A glutamate on a helix near the C-terminus of the target, a bacterial NADAR family protein, marks the site, where nonpolar and charged helical side chains lie beside an acidic loop. The binder is a nanobody, numbered sequentially along its chain. All structures and binding outcomes here are computational predictions, and none comes from an assay.

Target sequence: MQEVYYFQAQKFVGTPHADQIRQVKTPKDAARMGRERSRPLRPDWEQVKDDIMRKAVLRKFETHADIREELLSTGDELIVENAPGDYYWGCGADGSGKNMLGQILVEVREIVRLSNQQ

Starting nanobody: QVQLVESGGGLVQAGGSLRLSCTASGYTDSIVVLAWYRQAPGKERELVAAISRAGLPYYADSVKGRFTISRDNTKNTVSLQMDSLKPEDTAVYYCNAQVYLPREGLRLSFWGQGTQVTVSS

Predicted structure:
Amino acid sequence: MQEVYYFQAQKFVGTPHADQIRQVKTPKDAARMGRERSRPLRPDWEQVKDDIMRKAVLRKFETHADIREELLSTGDELIVENAPGDYYWGCGADGSGKNMLGQILVEVREIVRLSNQQ
Amino acid sequence: QVQLVESGGGLVQAGGSLRLSCTASGYTDSIVVLAWYRQAPGKERELVAAISRAGLPYYADSVKGRFTISRDNTKNTVSLQMDSLKPEDTAVYYCNAQVYLPREGLRLSFWGQGTQVTVSS
């Protein structure tokens, strides 16, 4: 929820559009504004987007104990983001996508495993 | 299989800074997380900060905003920059490596010998 606002606003950091994304009433509206093609992305978006996603995902699992336990329940399995229309973050329709979100979830699972053993 | 050597501990006044360093050797390609723990007298060892292979950091609430973990892949070194130090940060600090061997299905944990950090008021 707050993670969606953070991720979408980071695309336009340093502009009024980023502030507008943070102010909308729903995460759905924030995602729509983040996809708006009339507004140029920050010049370094392709270089930083993975790190921004990593931070957002880790914060989500730090904040919500129930989904943290669900993540840990996957043990050592690969995690696949089943997003047929997304070939970068998900596996795509034919499974050929990069699954970067699934890879980030595995990375976050390893950190959360350590912090949960406290 | 993995050896960890810490350095950088010492005595510092409250409000001061220290930088800890830990150099890993051996089968470092299998390390999935590098971490700093600390143990004060009479207390259990606690996680302070951790960093993934790809550089994703984690911090305990007690050190957020004051400590920064980083790694240098060319030197196999993980560092902990400790700023705004408080007397309650006094502890022996330990470097830790979490190793995962997927073909063997094994998870292993390796520890350094520790470095003393003392923060005086």

In the starting model, the binder's CDR2 lies against the target's helices and hydrogen-bonds to that glutamate, E107, while CDR3 reaches the target's loop at D76. Each step mutates the current lead, the best design so far, which is initially the starting nanobody.

In step 1, the R107T variant is expected to fall short of the current lead in binding the target. The binder's R107, in CDR3, forms salt bridges with the target's D76 and E110, despite lying near the like-charged target R113. Threonine is too short and uncharged to replace these bridges, which may explain why the variant has no reliable placement.

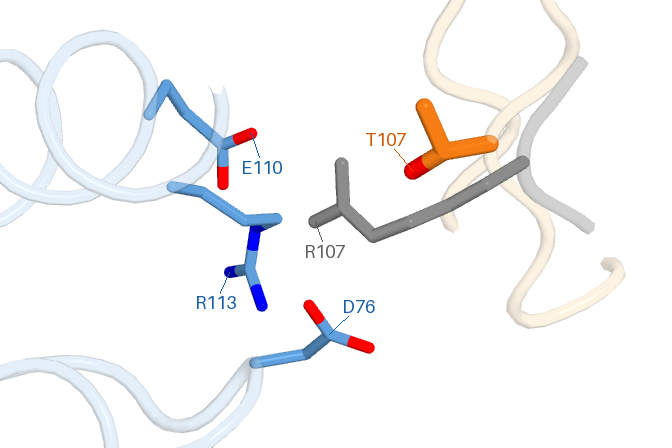
R107T is shown near target D76, E110 and R113, with the variant laid onto the earlier pose, the old side chain gray, the new one orange and target residues blue. In every panel, a dashed line is a polar contact in that particular model; only those that persist from model to model count as bonds in the text.

In step 2, the predicted effect of G55L+L56S+Y100R on binding is negative. In the lead's CDR2, G55 grazes target E107 and L56 packs against target R54, L58, E107 and V108, while Y100 in CDR3 rests on target D76. The variant's pose is uncertain. Losing leucine's nonpolar bulk is a plausible cause, but the mutations cannot be separated.

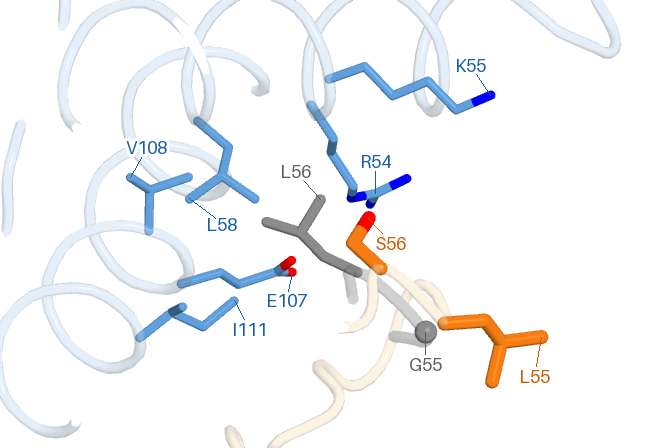
L56S and G55L are shown with target R54, K55, L58, E107, V108 and I111.

Carrying V33I+S52A+A54E in step 3, the modelled complex appears less stable than the current lead. The binder's V33, in CDR1, contacts target E110 and L114, its S52 hydrogen-bonds to target E107, and its A54 skims target R54 and E107. No dependable pose emerges. Removing the serine hydroxyl or adding an acid near E107 could each be responsible.

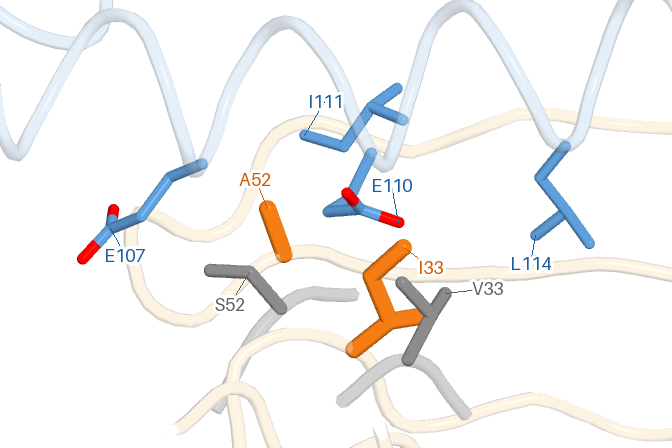
V33I and S52A are shown with target E107, E110, I111 and L114.

In step 4, P57S+R107M produces weaker predicted binding. The binder's P57, in CDR2, only brushes target L58. Methionine has much of arginine's length but no charge to pair with target D76 and E110. The unresolved pose is consistent with a need for that charge, although replacing proline may also loosen CDR2.

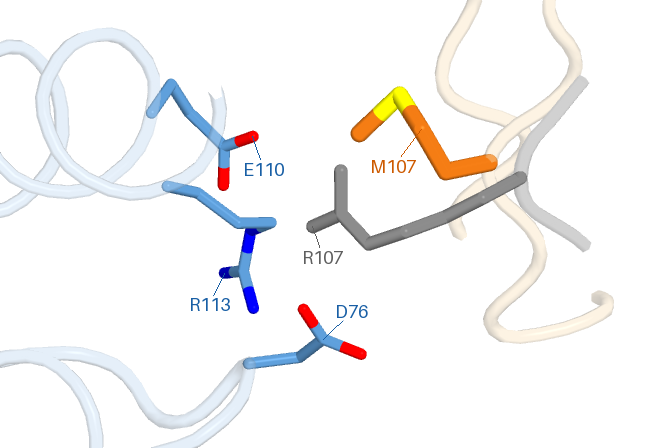
R107M, laid onto the earlier pose, is shown with target D76, E110 and R113.

The A35M+S52K variant of step 5 performs worse than the current lead in the binding prediction. The binder's A35 has marginal contact with target L114. Lysine at binder position 52 could in principle pair with target E107, yet the model finds no convincing arrangement, perhaps because one or both new side chains are too long.

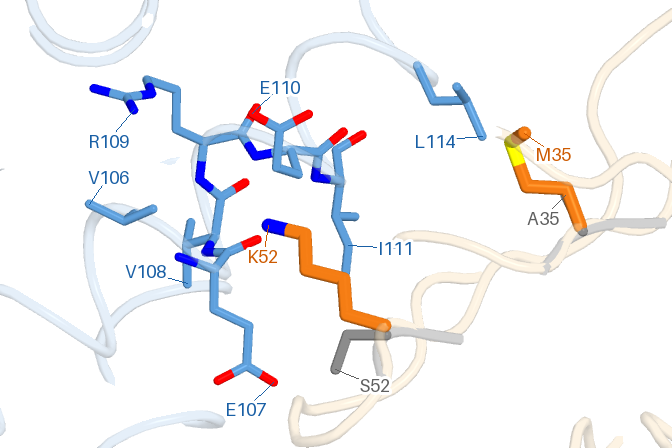
S52K and A35M, laid onto the earlier pose, are shown with target residues including E107, E110, I111 and L114.

Given L56M in step 6, the nanobody is expected to bind less well than the current lead. This mutation alone leaves the pose undetermined. Methionine remains nonpolar, so leucine's particular branched shape probably matters to its fit among target R54, L58 and V108.

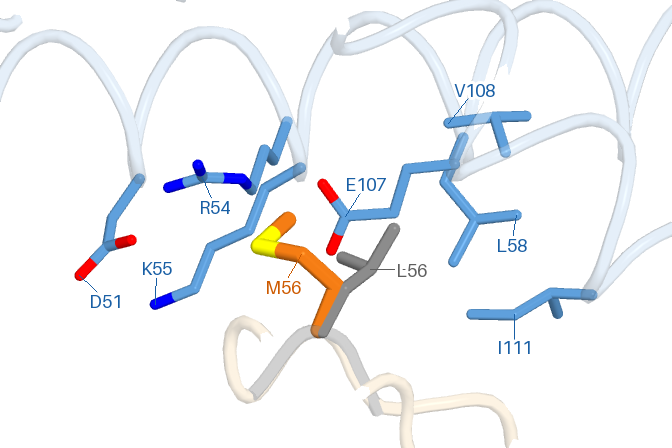
L56M, laid onto the earlier pose, is shown with target residues including R54, K55, L58 and V108.

In step 7, the computed effect of S52V on binding is negative. Valine is only modestly larger than serine but cannot hydrogen-bond to target E107. With no other mutation present, the loss of a well-defined pose suggests that the hydroxyl helps anchor CDR2.

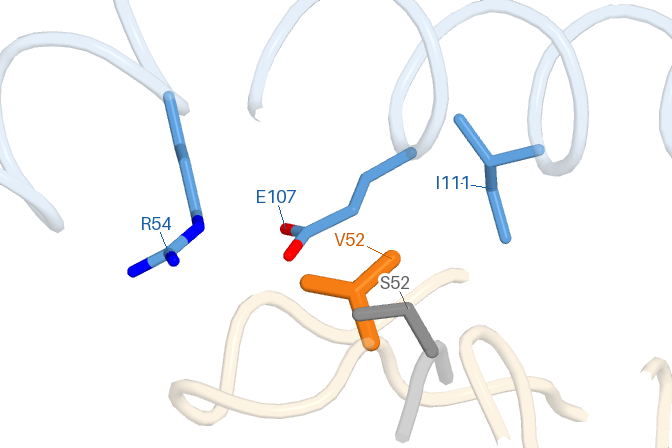
S52V is shown with target R54, E107 and I111.

With L56F+Y100F in step 8, the predicted complex appears less stable than the current lead, and its geometry is unclear. A rigid ring at binder position 56 may fit poorly between the target's helices. The binder's Y100 loses only its hydroxyl near target D76, and its share in the result is unknown.

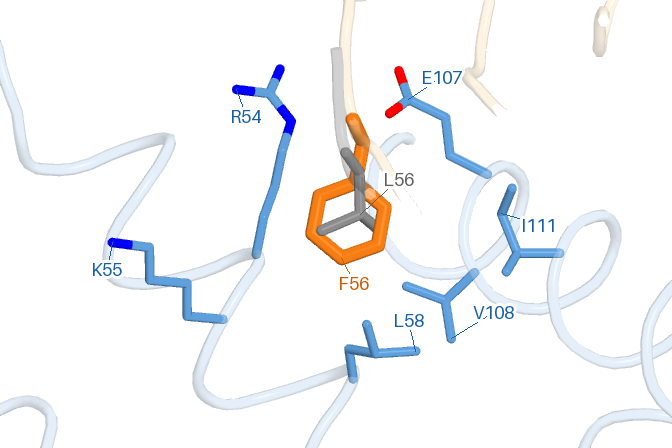
L56F is shown with target R54, K55, L58, E107, V108 and I111.

In step 9, Q98H+R107E yields weaker modelled binding. The binder's Q98, in CDR3, lies against target L114, and its R107 pairs with target D76 and E110. Glutamate would face those carboxylates with a like charge. Repulsion may explain why the variant cannot be placed securely, though histidine could contribute.

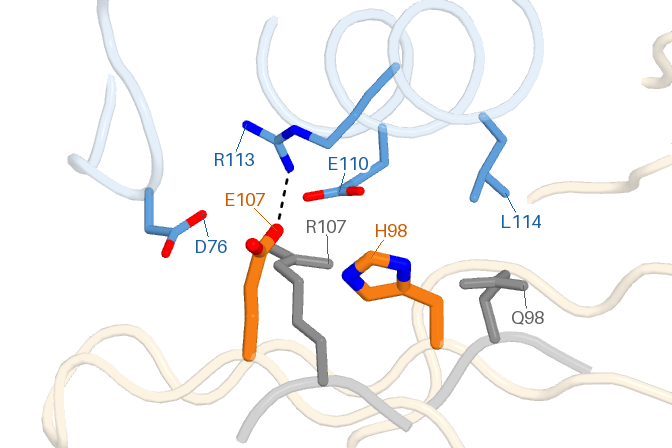
R107E and Q98H are shown with target D76, E110, R113 and L114.

The Y58N+Y100H variant of step 10 is predicted to perform worse against the target than the current lead. The binder's Y58, in CDR2, covers target E62, I111 and S115, and its Y100 meets target D76. The smaller, more polar replacements give no trustworthy pose, possibly through lost packing at either position.

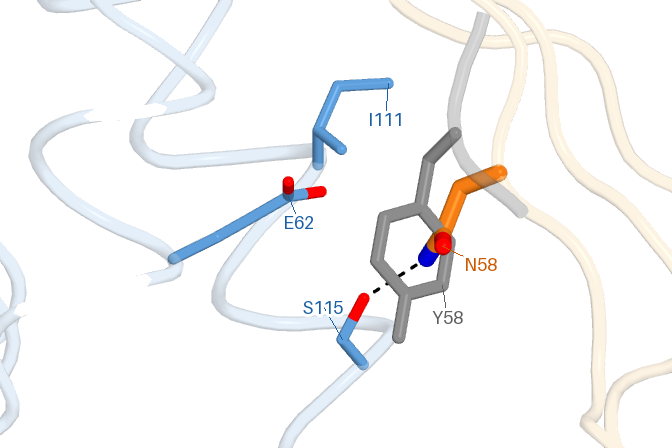
Y58N is shown with target E62, I111 and S115.

Given A54L in step 11, binding is expected to fall below that of the current lead. The binder's alanine sits at the edge of contact with target R54 and E107. Leucine brings bulk without hydrogen-bonding groups to this charged pair, a likely reason the model does not settle on a pose.

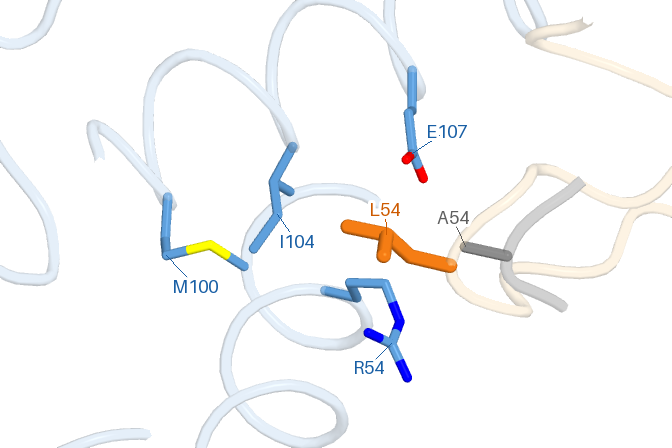
A54L is shown with target R54, M100, I104 and E107.

In step 12, the predicted effect of P102R on binding is strongly positive, and the variant becomes the current lead. Neither residue at this CDR3 position holds a steady target contact here. Elsewhere, the binder's L56 gains packing with target K55 and loses it with target E107. These contacts do not explain so large a gain, although altered loop flexibility or attraction to the acidic surface might.

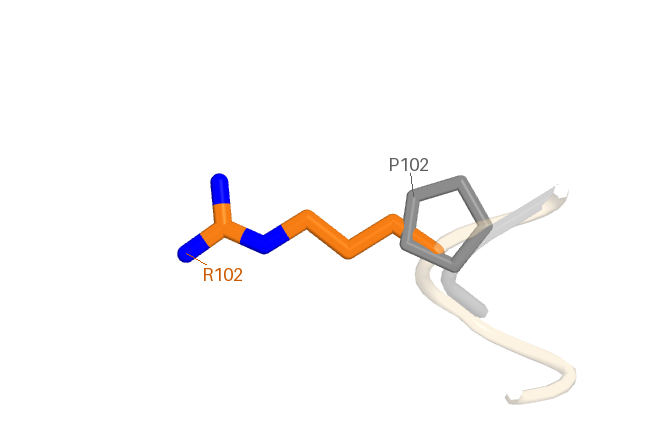
P102R is shown with no target residue close enough to be drawn.

Carrying S52W+Y58R in step 13, the modelled complex appears far less stable than the current lead. The binder's S52 hydrogen-bonds to target E107, and both S52 and Y58 lie against target I111. Tryptophan probably crowds the serine's site, while arginine brings charge beside a nonpolar side chain. Either could account for the poorly defined pose.

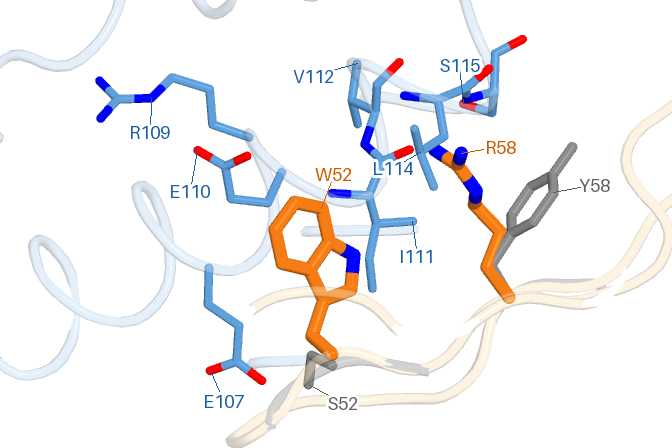
Y58R and S52W, laid onto the earlier pose, are shown with target residues including E107, I111, L114 and S115.

In step 14, A54G produces weaker predicted binding. Alanine's packing against target R54 gives way to a backbone hydrogen bond with target E107, and the pose shifts. The binder's Y58 and R107 gain packing with target Q118 and D76, respectively, but its framework L47 leaves target S115 and Q118, and its L56 leaves target K55. The gains apparently do not offset the losses.

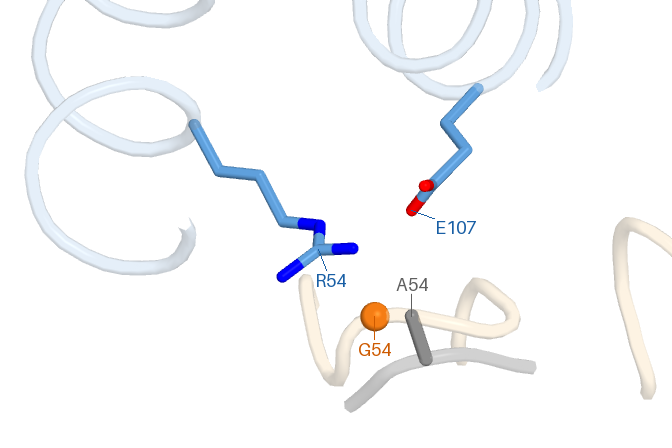
A54G is shown with target R54 and E107.

The A54H+Y58T variant of step 15 performs better in the binding prediction and replaces the current lead. The binder's H54 packs against target R54 and E107 and hydrogen-bonds to E107 through both side chain and backbone. Its T58 keeps contact with target I111 and S115 but not E62. The binder's L47, L56 and Q98 lose packing with target S115, I111 and L114, respectively. Histidine's polar ring plausibly suits the charged pair, but neither mutation is tested alone.

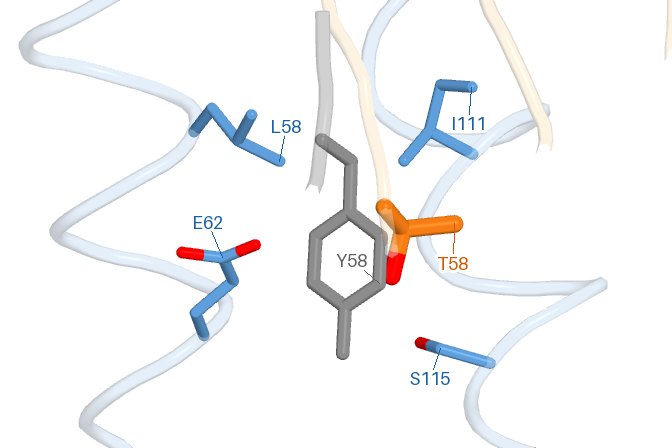
Y58T is shown with target L58, E62, I111 and S115.

Given V33I+Y100F+G105R in step 16, the variant is expected to surpass the current lead, and all three mutations are carried forward. The binder's I33 adds target I111 to valine's contacts with E110 and L114, and its F100 still rests on target D76. In CDR3, R105 forms a salt bridge with target E77, where glycine had no steady contact. Added packing and charge pairing may both help. V33I and Y100F each appeared earlier in unfavorable combinations, so a group's outcome need not describe its members.

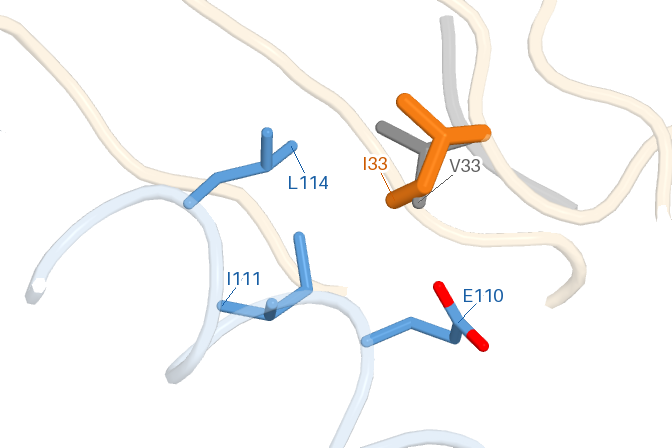
V33I is shown with target E110, I111 and L114.

In step 17, the computed effect of S52T+H54F+P57I on binding is negative. The binder's T52 preserves the hydrogen bond to target E107, and its I57 remains as peripheral as proline. F54 retains packing but loses the hydrogen bonds that H54 makes in this lead with target R54 and E107. That loss may outweigh new packing of binder L56 against target E107 and V108 and a new hydrogen bond from binder T58 to target S115.

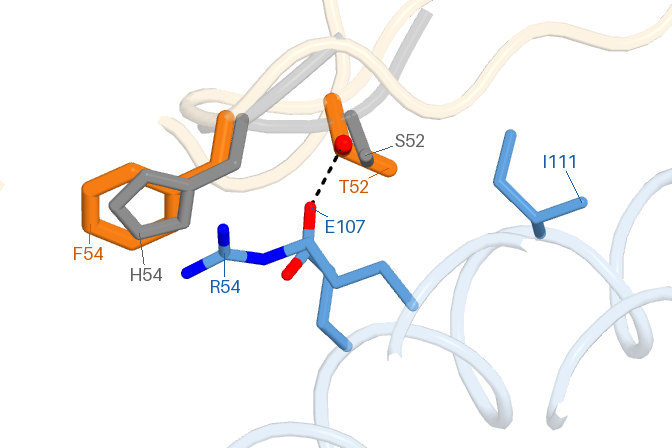
H54F and S52T are shown with target R54, E107 and I111.

With F100N+R102L in step 18, the predicted complex appears less stable than the current lead. In this lead, the binder's R102 hydrogen-bonds to the backbone of target D76 and lies against target L78, near the like-charged R109. Leucine packs against D76 and L78 but cannot make that bond. The binder's N100 leaves D76 and only grazes target E110. Binder V32 also loses contact with E110, while binder R107 gains packing with target R113. A looser hold on the acidic loop is a reasonable explanation.

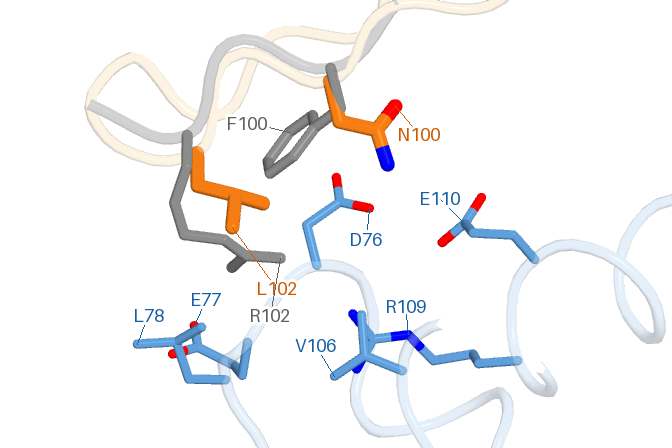
R102L and F100N are shown with target residues including D76, L78, R109 and E110.

In step 19, S52T+L56I+F100L produces much weaker predicted binding. The binder's T52 keeps its hydrogen bond to target E107, and its L100 still meets target D76. Its I56 retains target R54 and L58 but trades K55 for E107 and I111, while its T58 gains a hydrogen bond to target S115. These contacts do not explain the size of the decline, though isoleucine's different branching or the missing aromatic ring may matter.

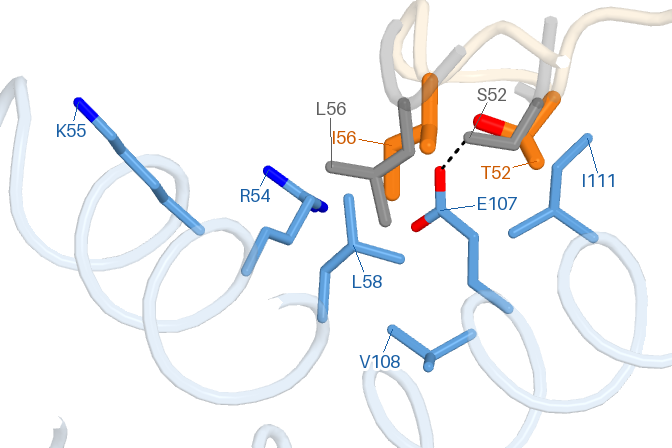
L56I and S52T are shown with target R54, K55, L58, E107, V108 and I111.

The best design overall is the step 16 variant, V33I+A54H+Y58T+Y100F+P102R+G105R relative to the start. It is predicted to bind far better than the starting nanobody, with moderate confidence in the modelled interface.

Final nanobody: QVQLVESGGGLVQAGGSLRLSCTASGYTDSIVILAWYRQAPGKERELVAAISRHGLPTYADSVKGRFTISRDNTKNTVSLQMDSLKPEDTAVYYCNAQVFLRRERLRLSFWGQGTQVTVSS

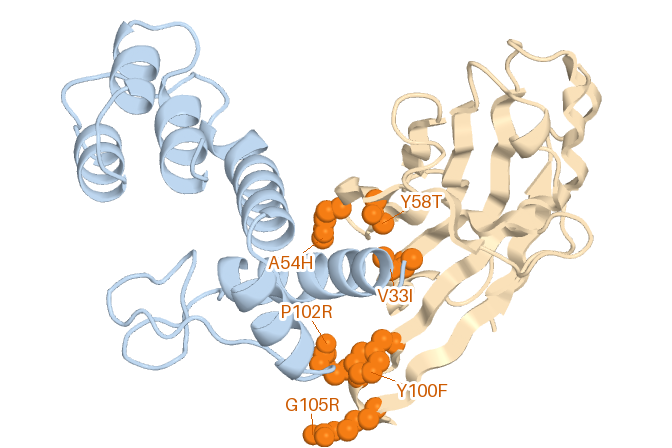
The final complex is shown with the target pale blue, the binder pale orange and the side chains that differ from the start as orange spheres.

On the target's helices, the predictions favor a small hydroxyl side chain, serine, at binder position 52 and a hydrogen-bonding ring, histidine, at 54, both directed at target E107. They favor leucine at binder position 56 against target R54, K55 and L58, with isoleucine at 33 and threonine at 58 meeting target I111. At the acidic loop, they favor an aromatic ring at binder position 100 and arginines at 102, 105 and 107, which engage the target's D76 backbone, E77, and D76 with E110, respectively. The preferences at 33, 54, 58, 100 and 105 rest on combined mutations and are less certain. The predictions argue against removing the hydroxyl at binder position 52, placing glycine or nonpolar bulk at 54, exchanging L56 even for a similar residue, and neutralizing or reversing the charge at 107.